Student: The target is a bacterial acylphosphatase: MKAVKLTISGKVQGVGYRRWFAQYAVALGLKGYVMNLDSDAVEALLLGDDGMVAELVNRAKVGPTHAVVTDVVIVELASEQQTFTDFQIRRE

The starting minibinder is: GPPPPPDEDEDEEGLGLSDREINIRILAESVRRYRRLKKKDPKSKNVKILFKFITRLMALMAA

Predicted structure:
Amino acid sequence: MKAVKLTISGKVQGVGYRRWFAQYAVALGLKGYVMNLDSDAVEALLLGDDGMVAELVNRAKVGPTHAVVTDVVIVELASEQQTFTDFQIRRE
Amino acid sequence: GPPPPPDEDEDEEGLGLSDREINIRILAESVRRYRRLKKKDPKSKNVKILFKFITRLMALMAA
């Protein structure tokens, strides 16, 4: 069980990044959220199997066709303190 | 004034992509990665992860 928070920078808002991320996360069986920040960045939280989390973290550095990802900051969280039961696109 | 906030569902598709089109692109890339990795190291944990992912994505797209 692993929990991480990602801060994803680049051309990542308005390009289908959150929908792509969420569909990937659901297919990996991961919980958490993805949302646009007030900056031009995207924030995501992933909770789930260590290998599945690692897979999506690696793909987050690429994004969908129209995204241009320039940086991904990864912060590990205490997985036992996360209570997500699904994966959501958040607005705030 | 600032531009109105995008409708999250429609603005995320601002390039005309449906959920199905997004999933087709993810699937195509994942299949290419799976074939490459299976040839390189067929028993790796990552091959198993990709196979499970592809299978689940296909099932989600069929629903």

Tutor: Every structure and effect we discuss is a model's prediction, plausible but untested by experiment.

Student: The first trial is Ser30→Glu, in the binder's first helix, where serine grazes the target's Tyr24. How does that look for binding?

Tutor: Poor; predicted binding deteriorates, and the model cannot place the binder reliably. A longer, acidic side chain may be awkward so near the target's Tyr24 and Glu55.

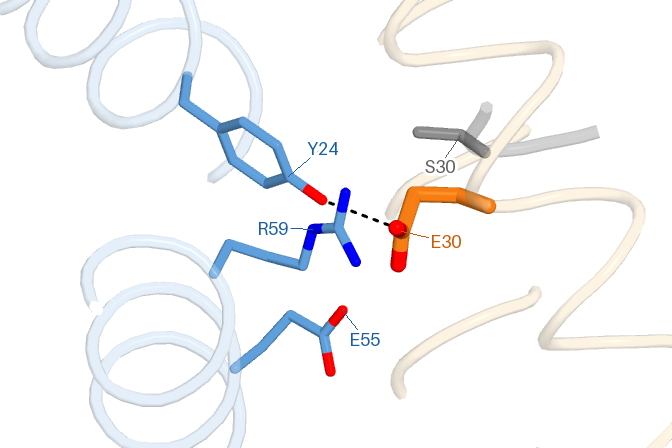
Ser30→Glu beside the target's Tyr24, Glu55 and Arg59, with the old side chain gray, the new one orange and target residues blue. The close-ups each come from a single predicted structure, whose polar contacts are dashed; the description keeps to bonds found in a majority of the models.

Student: Ile26, in the same helix, rests against the target's Trp20 and Tyr24. Would Ile26→Glu tighten or loosen the grip?

Tutor: Loosen it, the model predicts, and the binding position becomes uncertain. Those aromatic rings probably want a hydrophobic partner, whereas a charge is costly to shield from water.

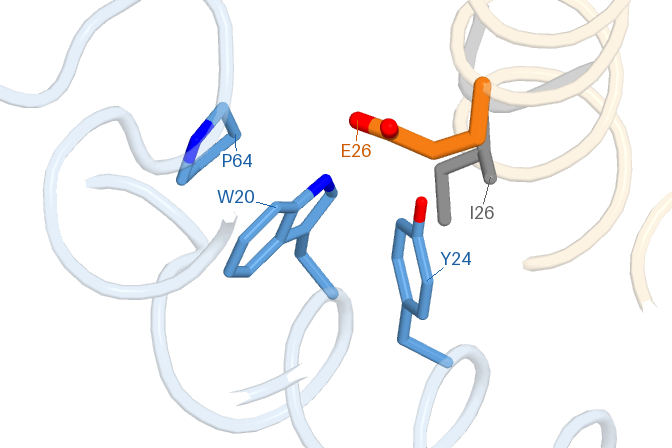
Ile26→Glu overlaid on the earlier pose, with the target's Trp20, Tyr24 and Pro64.

Student: Suppose someone swapped in Asp9→Pro + Glu13→Ala + Leu15→Ala in the binder's opening loop. Only Leu15 has a steady contact, with the target's His66. Would that be an upgrade?

Tutor: No, more of a wash in the prediction. Ala13 skims the target's Val15 and Gly16, Pro9 and Ala15 make no lasting contact, and the binder's Glu8 lets go of the target's Arg91. These loop contacts seem to matter little.

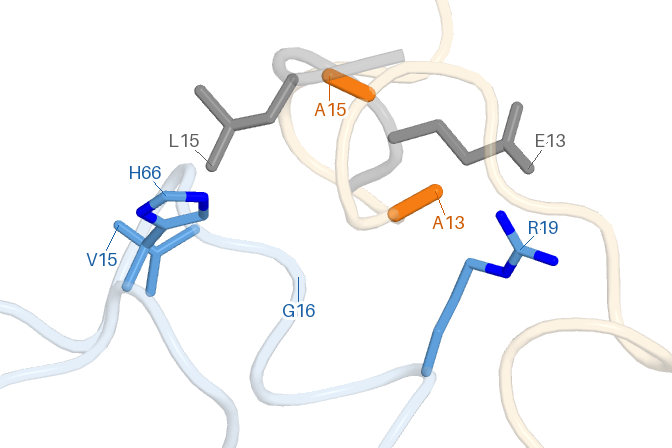
Glu13→Ala and Leu15→Ala near the target's Val15, Gly16, Arg19 and His66.

Student: Is binding lower or higher after Leu17→Pro + Ile22→Ala + Ile26→Val? Leu17's loop backbone hydrogen-bonds to the target's Arg19. In the first helix, Ile22 lies against the target's Arg19 and Trp20, and Ile26 against its Trp20 and Tyr24.

Tutor: Lower, by prediction, with no dependable placement. Shrinking both isoleucines could leave Trp20 poorly covered, and proline could distort the loop, but we cannot separate their effects.

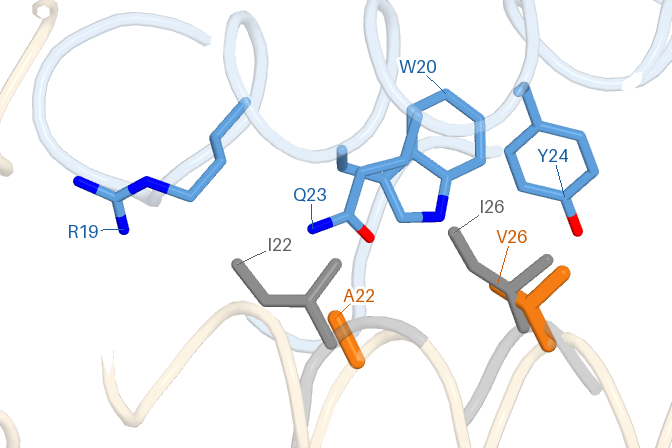
Ile22→Ala and Ile26→Val facing the target's Arg19, Trp20, Gln23 and Tyr24.

Student: Arg25, in the first helix, hydrogen-bonds to the target's Thr65. How does Arg25→Met look?

Tutor: Unremarkable, with predicted binding unchanged. Methionine only brushes Thr65, so that hydrogen bond appears dispensable.

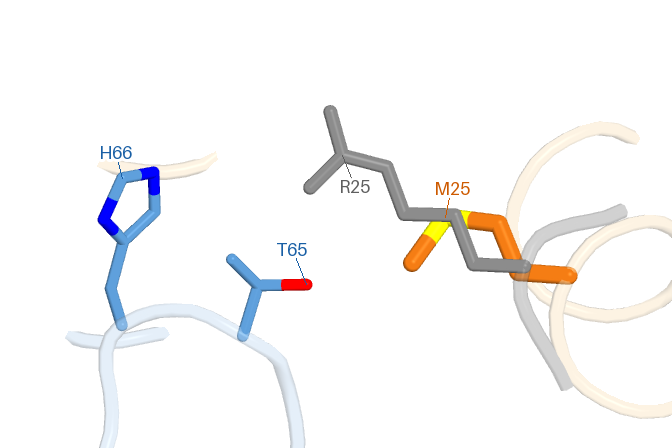
Arg25→Met next to the target's Thr65 and His66.

Student: Ser18, just before the first helix, lightly touches the target's Arg19. Would Ser18→Ile strengthen or weaken the hold?

Tutor: Weaken it, in the model, which no longer settles on a pose. So faint a contact hardly explains that. Serine often caps the start of a helix, a job isoleucine does badly, so the cause may lie within the binder.

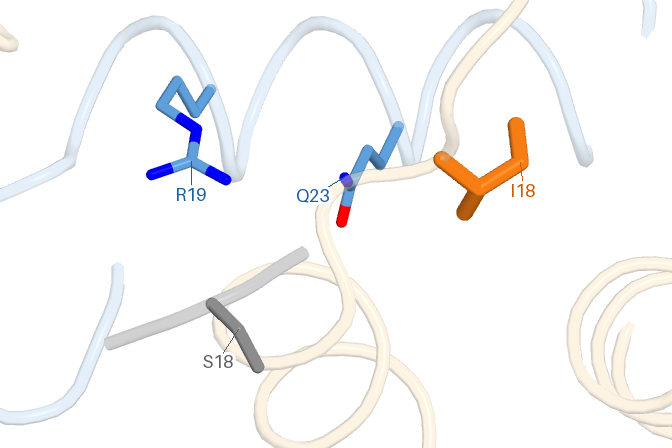
Ser18→Ile overlaid on the earlier pose, with the target's Arg19 and Gln23.

Student: Suppose we take Glu12→Gln, where the loop leans on the target's Arg19. Is that an upgrade?

Tutor: No, the computed result is about even. Gln12 has no steady partner, and the binder's Glu8 again loses its salt bridge to the target's Arg91. Neither contact seems essential.

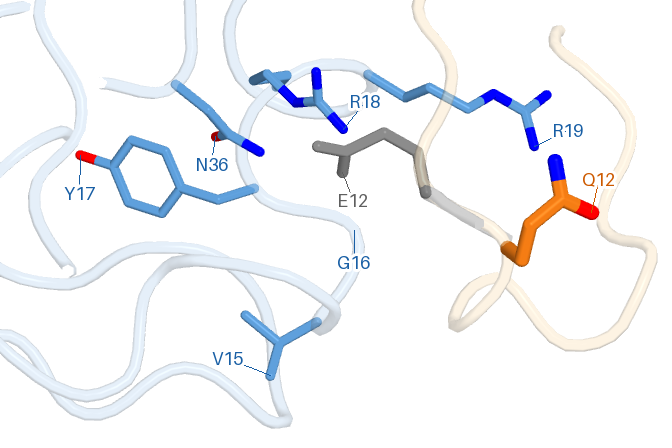
Glu12→Gln near the target's Val15, Gly16, Arg18 and Arg19.

Student: In the second helix, Leu50 just reaches the target's Glu55. Is binding lower or higher after Leu50→His?

Tutor: Neither; it is predicted to be essentially the same. His50 hydrogen-bonds to Glu55, and the binder's Asp11 pairs with the target's Arg91. However, the binder's Glu8 stops packing against Arg91, and its Glu29 loses a salt bridge to the target's Arg59. Gains and losses may cancel.

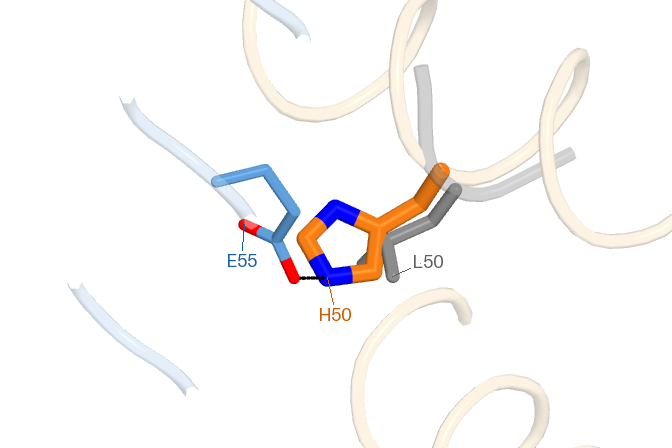
Leu50→His beside the target's Glu55.

Student: How about Asp7→Glu, at a loop position that grazes the target's Arg91?

Tutor: Modelled binding holds level. Glu7 finds no lasting contact, and the binder's Glu8 separates from Arg91 once more. This acidic stretch probably associates only loosely with the target.

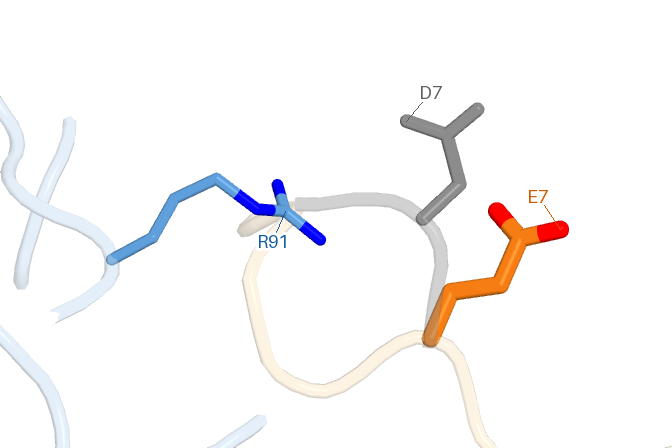
Asp7→Glu near the target's Arg91.

Student: Would Glu12→Asp + Leu17→Asn + Ser18→Pro tighten or loosen things? All three loop residues meet the target's Arg19: Glu12 by packing, Leu17 through a backbone hydrogen bond, and Ser18 only faintly.

Tutor: The prediction is a looser grip, without a trustworthy pose. Since position 12 tolerated glutamine, I suspect the turn into the helix at 17 and 18, though no single change is isolated.

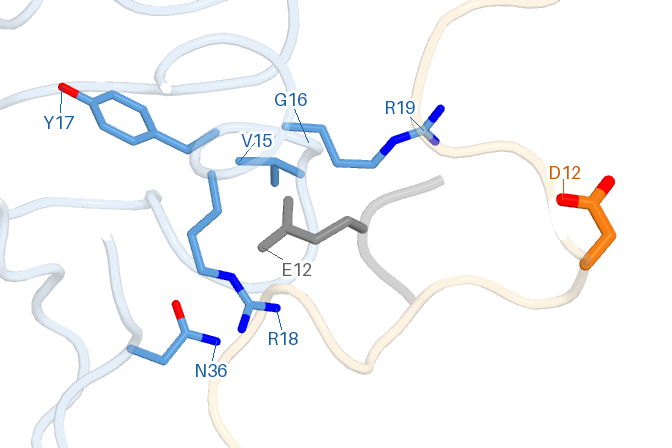
Glu12→Asp overlaid on the earlier pose, with the target's Val15, Gly16, Arg18 and Arg19.

Student: Asn46, in the second helix, has no steady contact with the target. Would Asn46→Gln be an upgrade?

Tutor: Yes, a predicted upgrade, and it replaces the starting design as the current lead. Gln46 has no steady partner here either, so contacts don't explain it. Glutamine generally suits a helix better than asparagine, which may steady the binder.

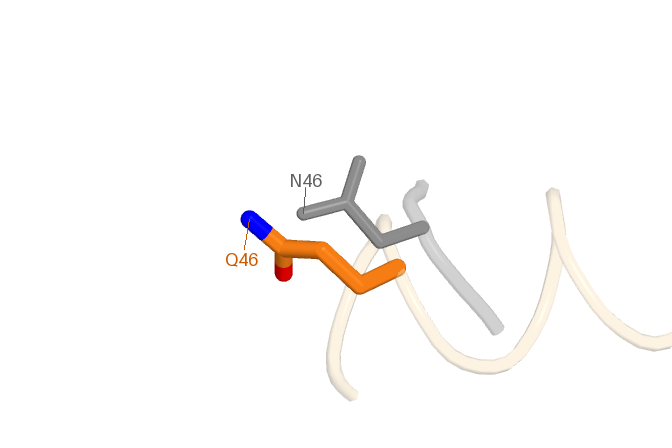
Asn46→Gln, with no target residue close enough to draw.

Student: Is binding lower or higher after Glu29→Pro + Arg33→Glu + Arg56→Leu? In the first helix, Glu29 forms a salt bridge with the target's Arg59. Arg33 lies against that same arginine despite their like charges, hydrogen-bonds to the target's Tyr24 and pairs with its Glu55. In the second helix, Arg56 rests on the target's Ala27 and hydrogen-bonds to its backbone.

Tutor: Far lower, the model says, and it cannot dock the binder convincingly. A proline within a helix, a reversed charge and a lost hydrogen bond could each contribute.

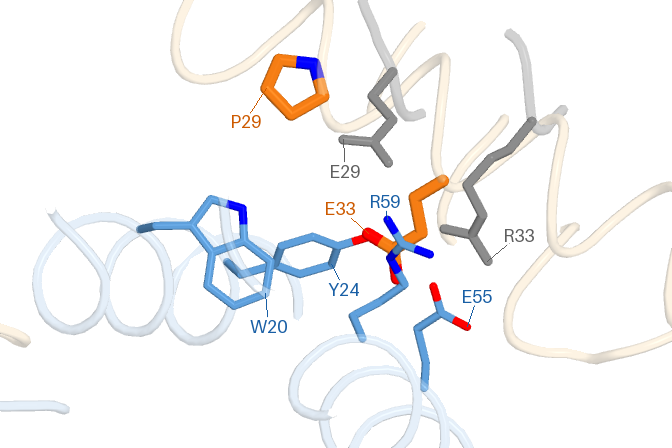
Glu29→Pro and Arg33→Glu overlaid on the earlier pose, with the target's Trp20, Tyr24, Glu55 and Arg59.

Student: Arg20, in the first helix, makes no lasting contact with the target. How does Arg20→His look?

Tutor: Neutral for predicted binding. Histidine makes none either, so this position probably lies outside the interface.

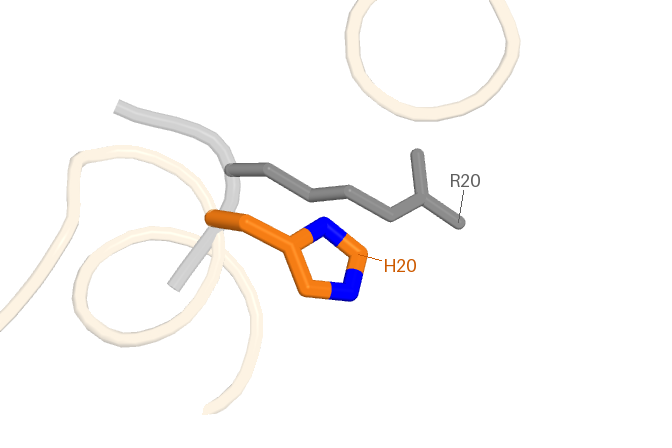
Arg20→His, with no target residue within drawing range.

Student: Phe53, in the second helix, nestles against the target's Tyr24, Ala27 and Leu28. Would Phe53→Met tighten or loosen the grip?

Tutor: Tighten it greatly, by prediction, so Met53 joins Gln46 in the current lead. Methionine touches the same residues. Meanwhile, the binder's Ile26 gains contact with the target's Gln23, and its Leu60 leaves the target's Ala27. A flexible chain may fit this hydrophobic patch better than a rigid ring, letting the helices settle.

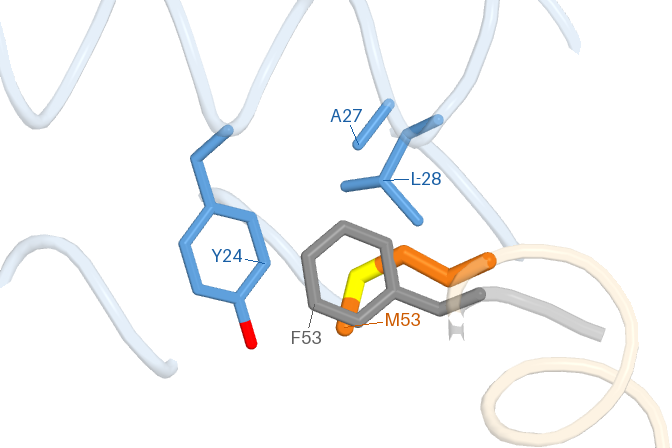
Phe53→Met against the target's Tyr24, Ala27 and Leu28.

Student: Suppose Ser30→Glu goes into this current lead, where serine still only brushes the target's Tyr24. Would it be an upgrade?

Tutor: No, a predicted downgrade, though this time there is a pose to inspect. Glu30 packs against and hydrogen-bonds to Tyr24, and forms a salt bridge with the target's Arg59. But it also approaches the target's negative Glu55, and the binder's Arg33 loses its own bond to Tyr24. Those costs apparently outweigh the new contacts.

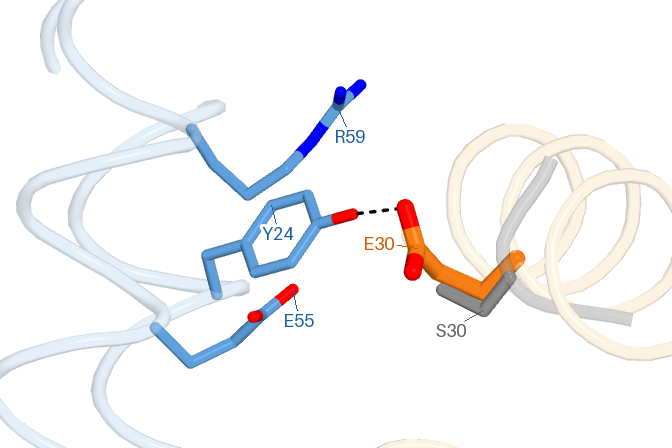
Ser30→Glu among the target's Tyr24, Glu55 and Arg59.

Student: Is binding lower or higher after Glu13→Pro + Asn23→Gln + Leu60→Ile? In the loop, Glu13 now leans on the target's Arg19. In the first helix, Asn23 packs against and hydrogen-bonds to the target's Gln23, and in the second, Leu60 touches its Val26.

Tutor: Higher in the model, and all three enter the current lead. Pro13 has no steady contact, while the binder's Gln23 and Ile60 keep their predecessors' interactions. Proline might restrain the loop, or glutamine favor the helix, but the contacts offer no clear explanation and no one change can take the credit.

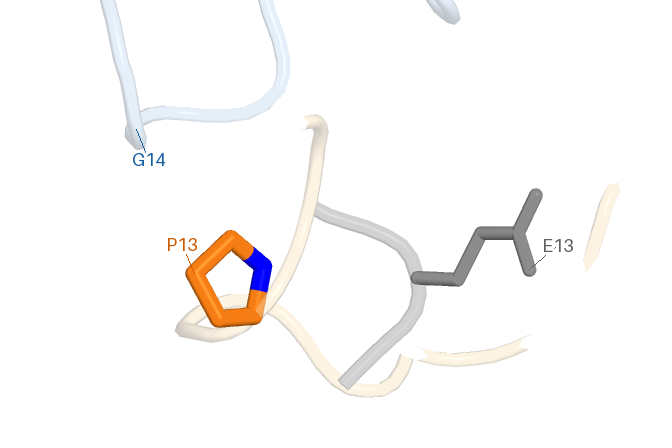
Glu13→Pro near the target's Gly14, with the old binder overlaid on the new pose.

Student: How does Arg33→Glu look by itself? The arginine still bonds to the target's Tyr24 and Glu55 and lies against its Arg59.

Tutor: Unfavorable; computed binding falls. Glu33 merely grazes Arg59, both bonds disappear, and the binder's Leu15 loses a contact with the target's Val15. Reaching Tyr24 and Glu55 seems worth more than removing the repulsion between arginines.

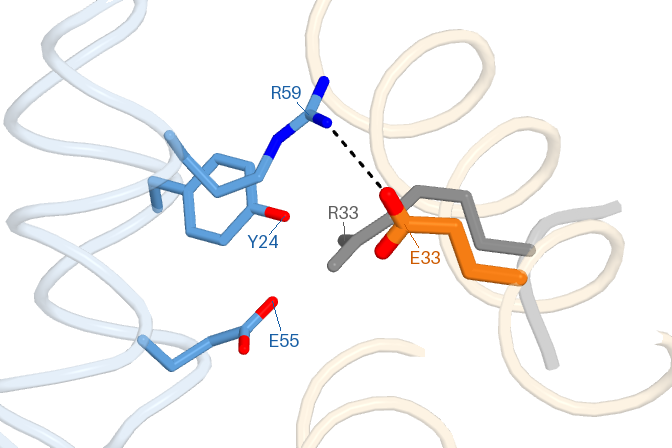
Arg33→Glu facing the target's Tyr24, Glu55 and Arg59.

Student: Met53 sits against the target's Tyr24, Ala27 and Leu28. Would Met53→Phe now tighten or loosen the grip?

Tutor: Loosen it sharply, according to the prediction. Phenylalanine keeps those neighbors, but the binder's Leu15, Ile26 and Arg56 lose contact with the target's Val15, Gln23 and Gly29, respectively. This mirrors the earlier swap and suggests that the ring interferes with seating across the interface.

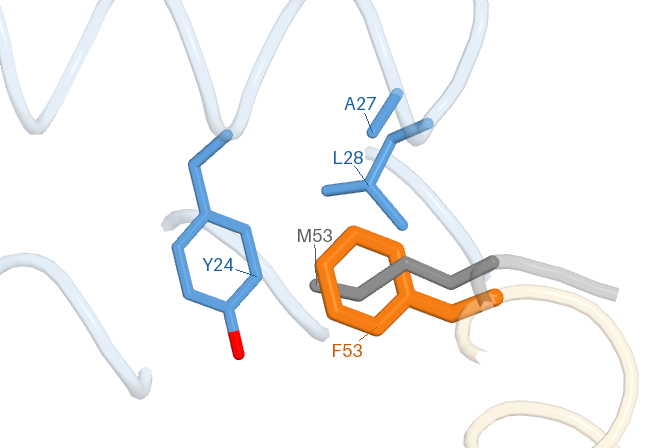
Met53→Phe against the target's Tyr24, Ala27 and Leu28.

Student: Suppose someone introduced Ser30→Gly + Ile49→Phe + Arg56→Ile. Ser30 skims the target's Tyr24. In the second helix, Ile49 packs against the target's Gly51, Met52 and Glu55, and Arg56 against its Ala27 and Gly29. Would that be an upgrade?

Tutor: No, a large predicted downgrade, with the binder's placement left in doubt. Glycine could weaken the helix, phenylalanine could crowd its site, and isoleucine lacks arginine's reach. Their shares remain unknown.

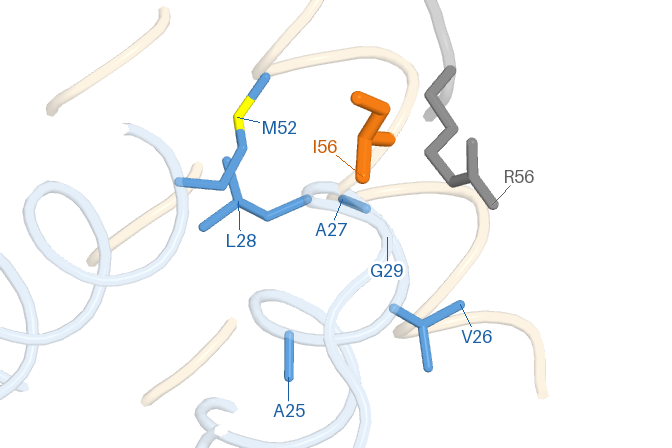
Arg56→Ile overlaid on the earlier pose, with the target's Val26, Ala27, Gly29 and Met52.

Student: Which design comes out best overall?

Tutor: The one carrying Glu13→Pro + Asn23→Gln + Asn46→Gln + Phe53→Met + Leu60→Ile: GPPPPPDEDEDEPGLGLSDREIQIRILAESVRRYRRLKKKDPKSKQVKILFKMITRLMAIMAA

Its predicted binding is far better than the starting design's, and the model is confident of the interface. In this complex, the binder's Gln46 also hydrogen-bonds to the target's Glu55.

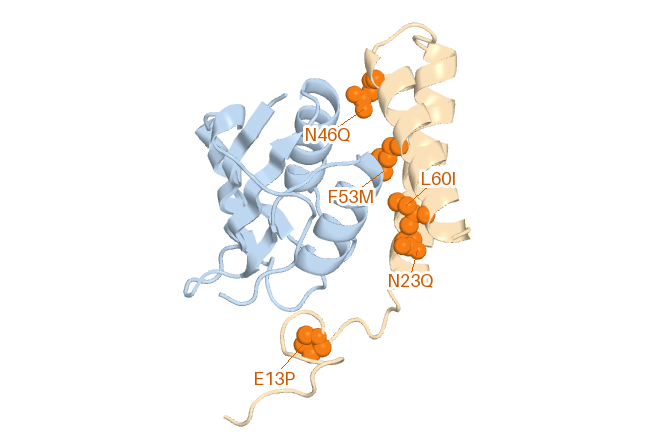
The whole final complex, with the target pale blue, the binder pale orange and side chains that differ from the start as orange spheres.

Student: So what does this target want from a binder?

Tutor: The predictions favor two helices that cover its hydrophobic surface. The binder's Ile22 and Ile26 lie over the target's Trp20, with Ile26 also reaching Tyr24. The clearest preference is at binder position 53, for flexible methionine over phenylalanine against the target's Tyr24, Ala27 and Leu28. The binder's Ile49, Leu57 and Ile60 extend the packing to the target's Met52, Ala27 and Val26, though none was changed alone.

Around that core, the model favors a long, positive side chain at binder position 33 to reach the target's Tyr24 and Glu55, and glutamine at 46. The best design also keeps Arg56 against the target's Ala27 and Gly29, pairs its own Gln23 with the target's Gln23, and holds the target's Arg19 through Asp19 and the backbone of Leu17.

The predictions argue against glutamate at binder positions 26, 30 and 33, and against disturbing the turn around Ser18. The acidic stretch of the loop and positions 20 and 25 appear more forgiving. An added hydrogen bond or salt bridge seems to help only if it costs little in the contacts around it.